User: The target is a CheY-like receiver domain from Natrialbaceae: MDSTQTQTKTGQRTGNSSLDILLVEDNPGDIRLTREALTEADLEYSLDVFTNGENVLHYLSENVPQPYPDLVFLDLDLPGKDGDEILETMRDDSQLRNLPVIVLTSSESREDIRRCYEATANAYVTKPTDHDRFITIMESIAQFWVEQAELPPDP
The starting minibinder is: QKIKDKEEQERIKKLLEKAADRLEKYIIKNPEDREEIKEAIEEVREMIKKLDLDVLIEKLKSEANKKENPLVSLIYSILYQLLNQYYRELNN

This is the structural model for those sequences.
Amino acid sequence: MDSTQTQTKTGQRTGNSSLDILLVEDNPGDIRLTREALTEADLEYSLDVFTNGENVLHYLSENVPQPYPDLVFLDLDLPGKDGDEILETMRDDSQLRNLPVIVLTSSESREDIRRCYEATANAYVTKPTDHDRFITIMESIAQFWVEQAELPPDP
Amino acid sequence: QKIKDKEEQERIKKLLEKAADRLEKYIIKNPEDREEIKEAIEEVREMIKKLDLDVLIEKLKSEANKKENPLVSLIYSILYQLLNQYYRELNN
Repeated sequence: MDSTQTQTKTGQRTGNSSLDILLVEDNPGDIRLTREALTEADLEYSLDVFTNGENVLHYLSENVPQPYPDLVFLDLDLPGKDGDEILETMRDDSQLRNLPVIVLTSSESREDIRRCYEATANAYVTKPTDHDRFITIMESIAQFWVEQAELPPDP
Repeated sequence: QKIKDKEEQERIKKLLEKAADRLEKYIIKNPEDREEIKEAIEEVREMIKKLDLDVLIEKLKSEANKKENPLVSLIYSILYQLLNQYYRELNN
């Protein structure tokens, strides 16, 4: 079994629809803080959690995901597949290549940051050690993507 | 890859300016970082105004890598990501 569902919705994204988030993270504390951040953002959301890289790749490759995620948080420090491999696989798939992926890491190494951008991560966030700051950063990301997901296509 | 159509470049710059406005709205609510966030957003607006998109994309990447404040780094990262996404959509 490779995912934990907190909420499920159906249908297409519209104005006050929920934000569908896929979180790839094996640290229970960080999972809990992410849920807290999403709750603090006062959002309707669903959160699918995968704790293993091979399981998330299997899930993403079978069919179009349901619900199709609006945002992926990807922790590089996972058992199973390397986060770079996950990113490369997503970017090679025509159905997945445009999914926004925010990489989370404990590393402050500028070389690790550079490698994530070369692997076409959408953004790279060093996890703060302060829990309140972690919650605030995650809340801000979620708030931004709610508005981004609600924008009509620009002709 | 370069974006050569002048109209498309202006359209993308407008989208980036709107994204910068949304970033200011949502990220500035962190009171510890308000001054730094406002400064970063103004720098981004100036970069969008002044730079061709090919230069802008490299500059956004460079600034994201340089910033120690995670929220400021995030601002540049998101804008870099959006511009890369527009490039990929144009080439599909």
Where do they meet?

Model: The binder lies along a target helix carrying Arg133, Ile137, Ile141, Phe144 and Glu147, and reaches a neighboring strand at Ala123 and another helix at Tyr117. Binder helices 1 and 4 supply most of the contacts. All structures and binding effects here come from computation, not measurement.

User: The first step is R22T. Binder Arg22, in helix 1, rests on target Phe144 and Glu147 and hydrogen-bonds to Gln148. Is the mutation predicted to engage the target more strongly?

Model: No, about as strongly. Thr22 still touches Phe144 and Glu147, and its hydrogen bond goes to Glu147 instead, so arginine's length and charge seem dispensable. The starting design remains the parent sequence.

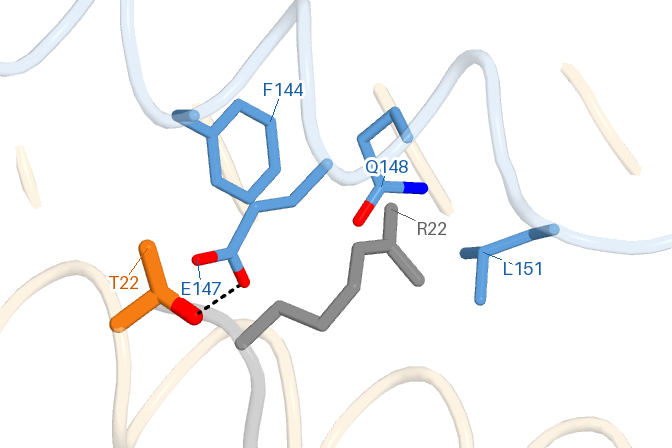
R22T beside target Phe144, Glu147 and Gln148, with the old side chain gray, the new one orange and target residues blue. Here and below, any dashes link polar atoms that lie close in one sampled model; the text follows the consensus of the predictions, so the two can differ.

User: Say we make Y26H+S73Q. Binder Tyr26, in helix 1, lies against target Gln143, Phe144 and Glu147, hydrogen-bonding to the last. Ser73, in helix 4, only grazes target Tyr124. Predicted gain, loss, or no real change?

Model: A large gain. His26 keeps Gln143, Phe144 and the Glu147 hydrogen bond, and adds a backbone hydrogen bond with target Ser140. Gln73 hydrogen-bonds to target Thr126, including its backbone, while binder Lys25 forms a salt bridge with Glu147. A compact ring and a longer polar side chain may both fit better, but their effects can't be separated. Both enter the parent sequence.

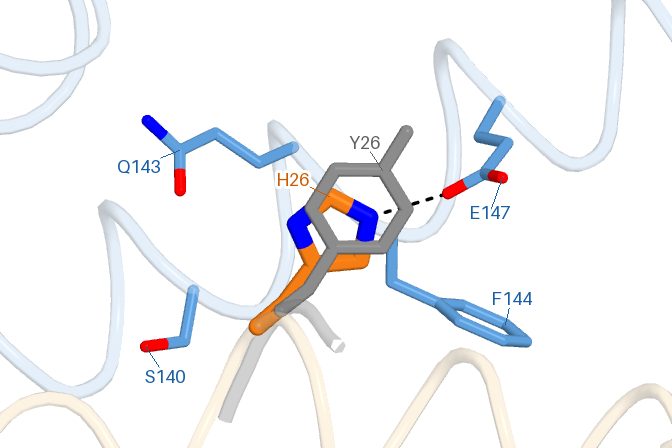
Y26H with target Ser140, Gln143, Phe144 and Glu147.

User: Binder Gln85, in helix 4, hydrogen-bonds to the backbone of target Asn98. In your view, is Q85R a gain or a loss for predicted binding?

Model: Seemingly a large loss. Arg85 finds no stable contact, and binder residues 22 and 26 lose their packing on target Phe144. Perhaps the longer, charged side chain can't replace the amide at this loop and unsettles the fit. Gln85 stays.

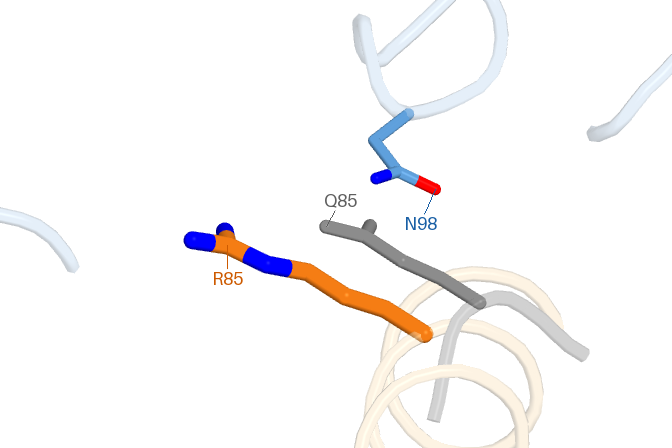
Q85R near target Asn98.

User: Binder Ser77, also in helix 4, sits against target Ala123 and Tyr124 and hydrogen-bonds to the Tyr124 backbone. Is modelled binding better after S77F, or not?

Model: It's far worse, and the complex can't be placed with confidence. There are no reliable new contacts to read, but a phenyl ring probably lacks room so close to the strand, and it can't make serine's side-chain hydrogen bond. Ser77 stays.

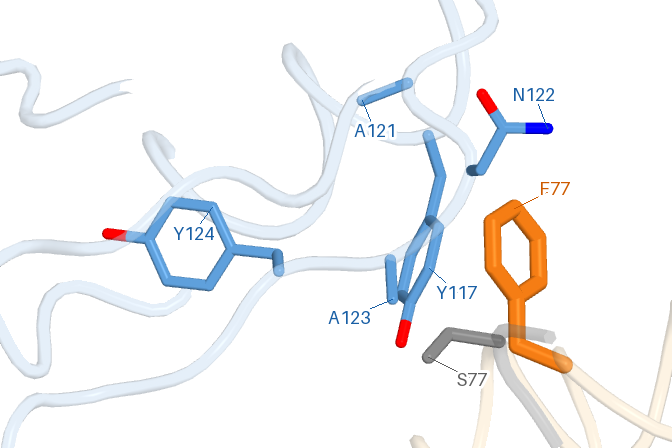
S77F with target Tyr117, Ala123 and Tyr124.

User: One turn along, binder Gln81 touches target Pro100, Asn122 and Ala123 and hydrogen-bonds to the Val101 backbone. Is the Q81M variant predicted to be a weaker or stronger partner?

Model: Stronger, it appears. Met81 gives up the hydrogen bond, keeps the other three neighbors and also reaches target Trp145. This largely nonpolar pocket likely prefers a flexible, hydrophobic side chain to an amide. Met81 joins the parent sequence.

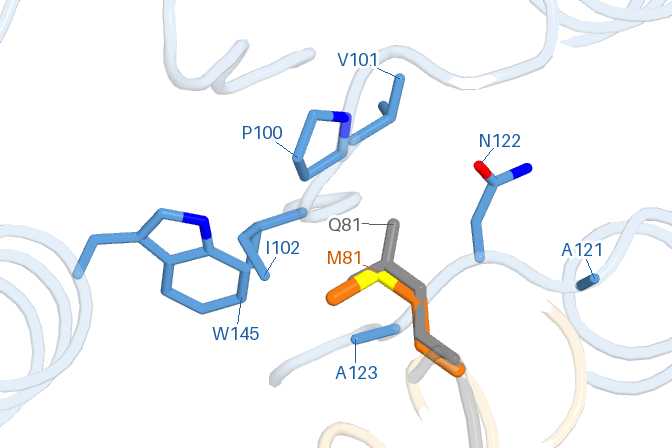
Q81M with target Pro100, Val101, Asn122, Ala123 and Trp145.

User: Binder Leu23, in helix 1, packs against target Phe144. Is L23T expected to grip the target more strongly?

Model: No, much less strongly. Thr23 makes no lasting contact, binder Arg22 and His26 also come off Phe144, and the Lys25 salt bridge to target Glu147 goes. Threonine is probably too short and polar to cover the ring. Leu23 stays.

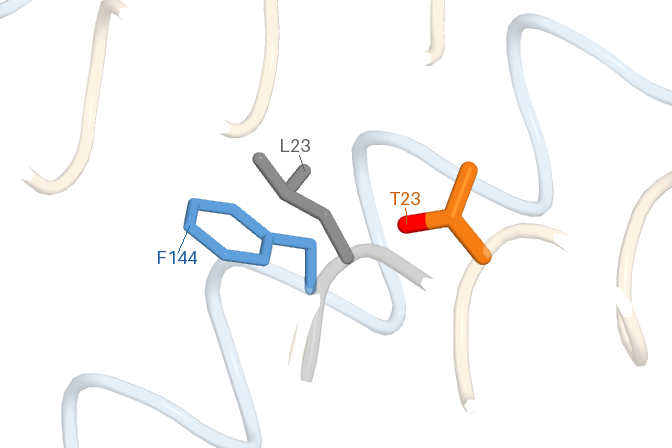
L23T beside target Phe144.

User: Say we put L23I at that same Phe144 contact. Does the prediction show a gain, a loss, or no real change?

Model: A loss, though smaller than with threonine. Ile23 still touches Phe144, so the contacts alone don't explain it. Isoleucine and threonine both branch next to the backbone, which may suit this helical position less than leucine's shape does. The parent sequence keeps leucine.

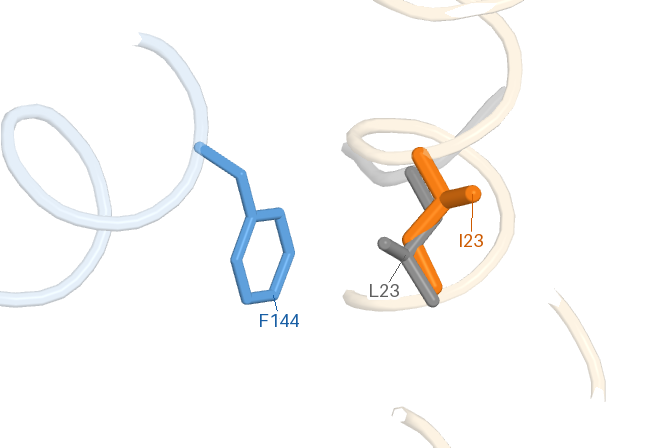
L23I beside target Phe144.

User: Binder Asn65, in helix 3, has backbone hydrogen bonds with target Arg114 and Tyr124, plus a hydrogen bond to Glu118. How do you read N65K, as a predicted gain or loss?

Model: Seemingly neither; a wash. Lys65 keeps the Tyr124 bond, drops the other two and leans on target Tyr117. The new packing may offset what is lost. Asn65 stays.

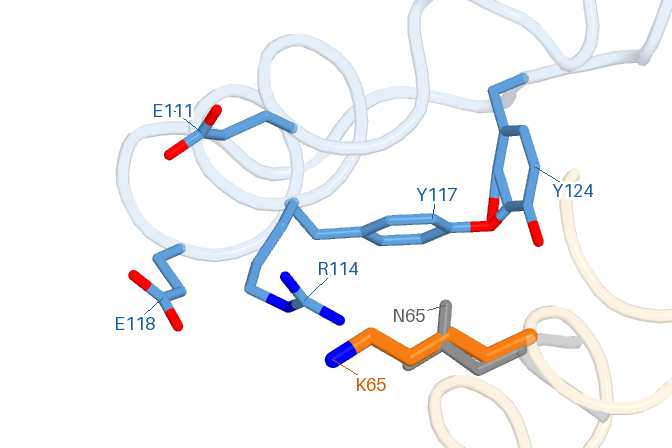
N65K with target Arg114, Tyr117, Glu118 and Tyr124.

User: Binder Leu71, early in helix 4, touches target Ile137. Is computed binding better after L71F, or not?

Model: Better, yes. Phe71 keeps Ile137 and extends to target Arg133 and Thr136, while binder Pro70 meets target Pro128. Although binder Asn69 loses a hydrogen bond to Arg133, the broader ring likely covers more of the target helix. Phe71 is carried forward.

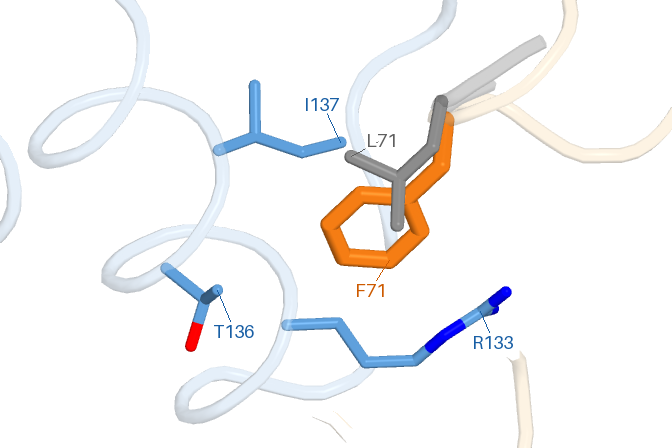
L71F with target Arg133, Thr136 and Ile137.

User: Binder Lys61, in helix 3, rests on target Tyr117, while Tyr87, in helix 4, has no regular target contact. Is K61M+Y87M a weaker or stronger partner in the model?

Model: Apparently neither. Met61 touches Tyr117 and target Glu118, and Met87 stays clear of the target. Methionine may simply do what lysine's hydrocarbon stretch does against the ring. Neither mutation is kept.

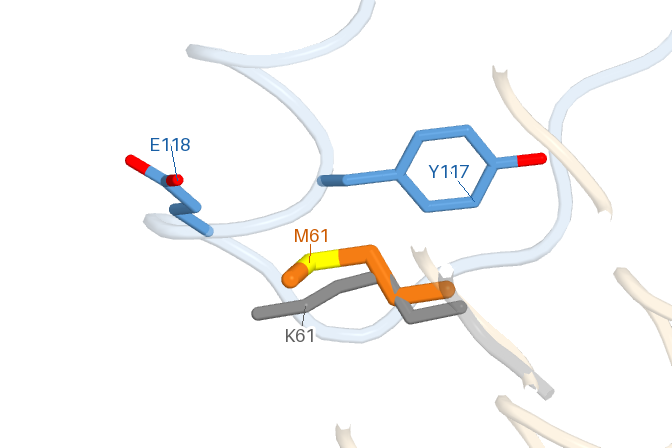
K61M with target Tyr117 and Glu118.

User: Binder Met81 contacts target Pro100, Asn122, Ala123 and Trp145. Will reverting it with M81Q strengthen predicted binding?

Model: No, it weakens it. Gln81 holds the first three but loses Trp145. This mirrors the earlier step, now with binder Phe71 present, and supports the idea that nonpolar contact with the tryptophan matters. Met81 stays.

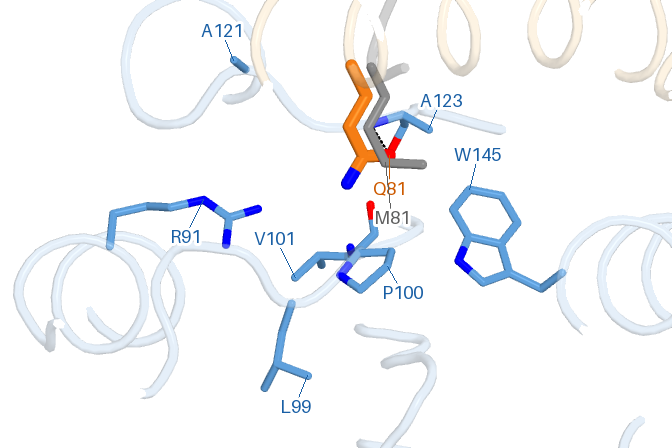
M81Q with target Pro100, Ala123 and Trp145.

User: Say we introduce N65E+L90F. In the current parent sequence, Asn65 has just its backbone hydrogen bond with target Tyr124, and Leu90, in helix 4, has no settled target contact. Expected gain, loss, or no real change?

Model: No real change. Glu65 makes a backbone hydrogen bond with target Arg110 and lies against Ile113, Arg114 and Tyr117, while binder Ala64 lets go of Tyr124. Phe90 doesn't engage the target. Helix 3 seems to trade one set of contacts for another. Neither mutation is adopted.

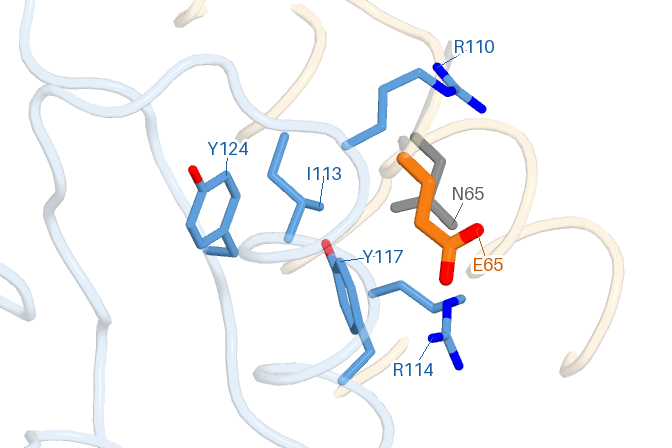
N65E with target Arg110, Ile113, Arg114, Tyr117 and Tyr124.

User: Binder Leu51, in a loop, and Asp54, in helix 3, make no persistent contact with the target. Would you call L51Y+D54E a modelled gain or loss?

Model: It looks like a wash. Tyr51 and Glu54 are also away from the target, which is probably why little changes. The parent sequence stands.

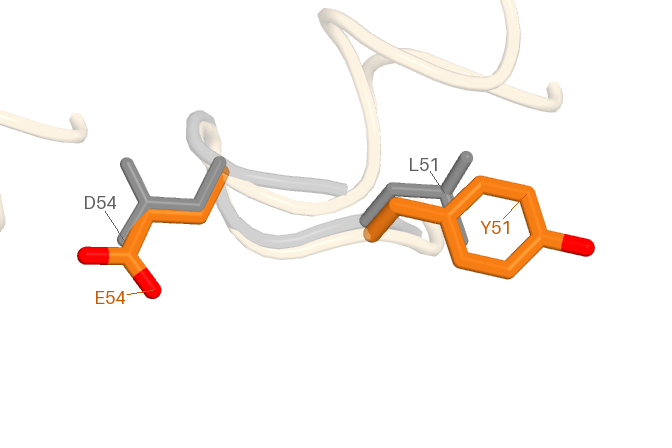
L51Y+D54E, with no target residue near enough to be drawn.

User: Take N65E alone, again replacing the binder asparagine with the backbone bond to target Tyr124. Is predicted binding better, or not?

Model: Not better; unchanged. Glu65 rests on target Tyr117, and binder Ala64 shifts from Tyr124 to Tyr117. Neutral, positive and negative side chains fare alike here, suggesting that charge matters little. Asn65 remains.

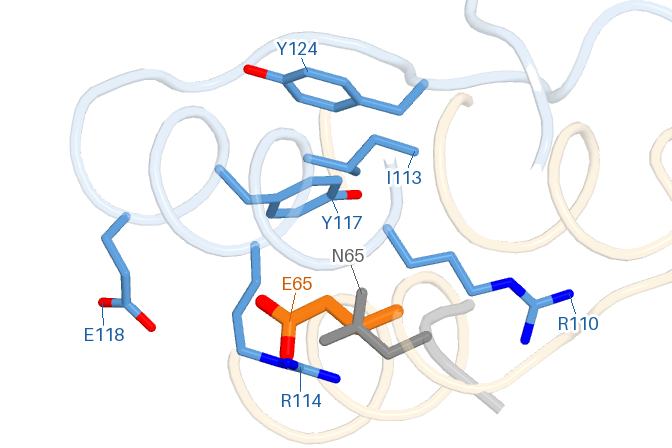
N65E with target Tyr117, Glu118 and Tyr124.

User: Binder Arg22 now packs on target Phe144 and Glu147, with a salt bridge to Glu147 and a hydrogen bond to Gln148. Should we expect R22I to be a weaker or stronger partner?

Model: Apparently neither. Ile22 loses the polar links but keeps both packing contacts and adds target Leu151. Arginine, threonine and isoleucine all touch Phe144 and Glu147, so that shared contact may be what counts. Arg22 stays.

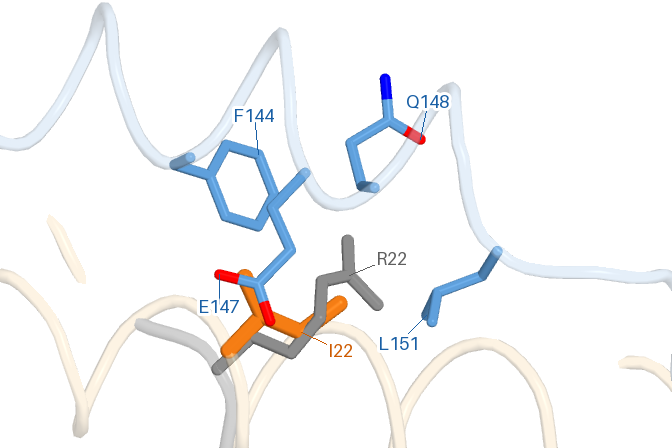
R22I with target Phe144, Glu147, Gln148 and Leu151.

User: Binder Lys67 sits in a loop with no consistent hold on the target. Is K67Q predicted to bind more strongly?

Model: No, about as strongly. Gln67 has no firm contact either, so the lost charge probably has little role at the interface. The mutation is not kept.

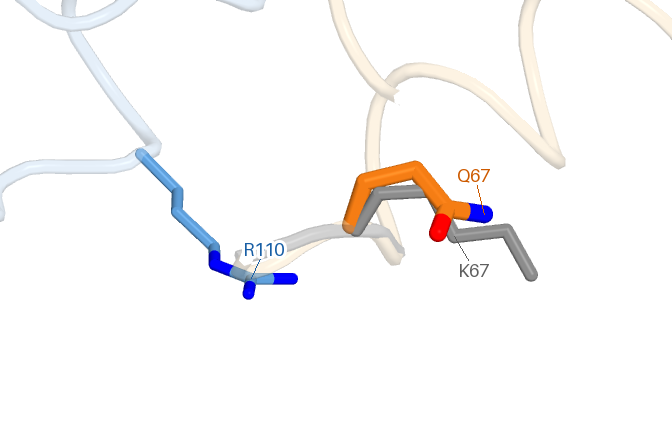
K67Q near target Arg110.

User: Say we combine I27L+N65E. Binder Ile27, in helix 1, just brushes target Ser140, and Asn65 has its backbone bond with target Tyr124. Computed gain, loss, or no real change?

Model: No real change. Leu27 settles against Ser140 and Glu65 against target Tyr117, while binder Ala64 loses its packing on Tyr124. Since N65E alone is neutral, leucine against a small polar serine apparently adds little. Neither is carried forward.

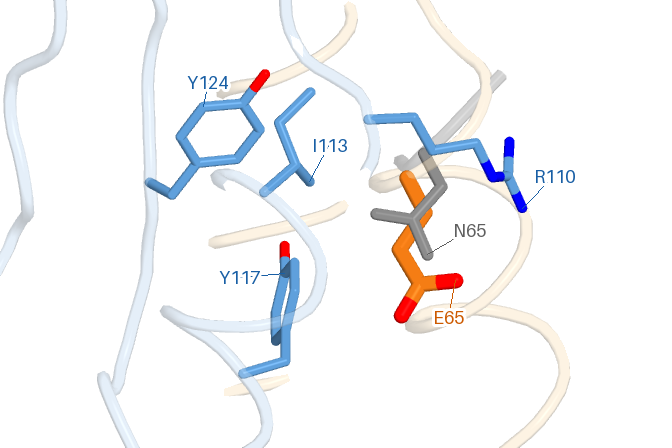
N65E with target Arg110, Ile113, Tyr117 and Tyr124.

User: Which design is best overall?

Model: The one carrying Y26H+L71F+S73Q+Q81M, which has a confidently modelled interface and is predicted to bind far better than the start: QKIKDKEEQERIKKLLEKAADRLEKHIIKNPEDREEIKEAIEEVREMIKKLDLDVLIEKLKSEANKKENPFVQLIYSILYMLLNQYYRELNN

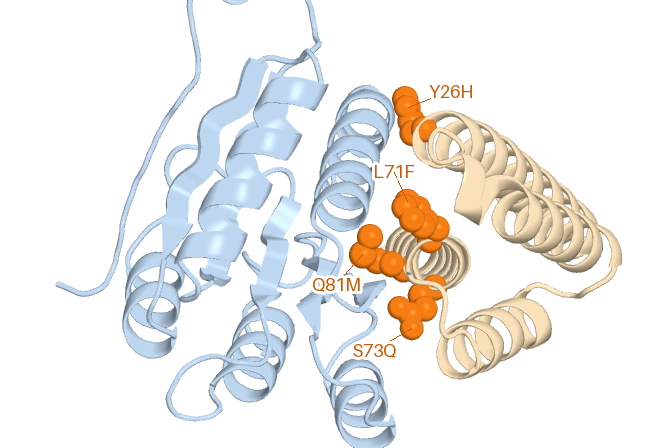
The whole final complex, with the target pale blue, the binder pale orange and side chains that differ from the start as orange spheres.

User: What does this target want from a binder?

Model: The predictions favor well-fitted nonpolar side chains from binder helices 1 and 4: leucine at 23 against target Phe144, an aromatic ring at 71 over target Ile137, and methionine at 81 reaching target Trp145. They also favor polar groups nearby: a small serine at 77 against the target strand at Tyr124, glutamine rather than arginine at 85, and, tested only together, histidine at 26 by target Glu147 with glutamine at 73 by target Thr126.

Binder positions 22 and 65 tolerate varied chemistry, and the mutations tried away from the interface bring no predicted benefit. The changes to avoid are a bulky ring at 77, threonine or isoleucine at 23, a polar amide at 81 and arginine at 85.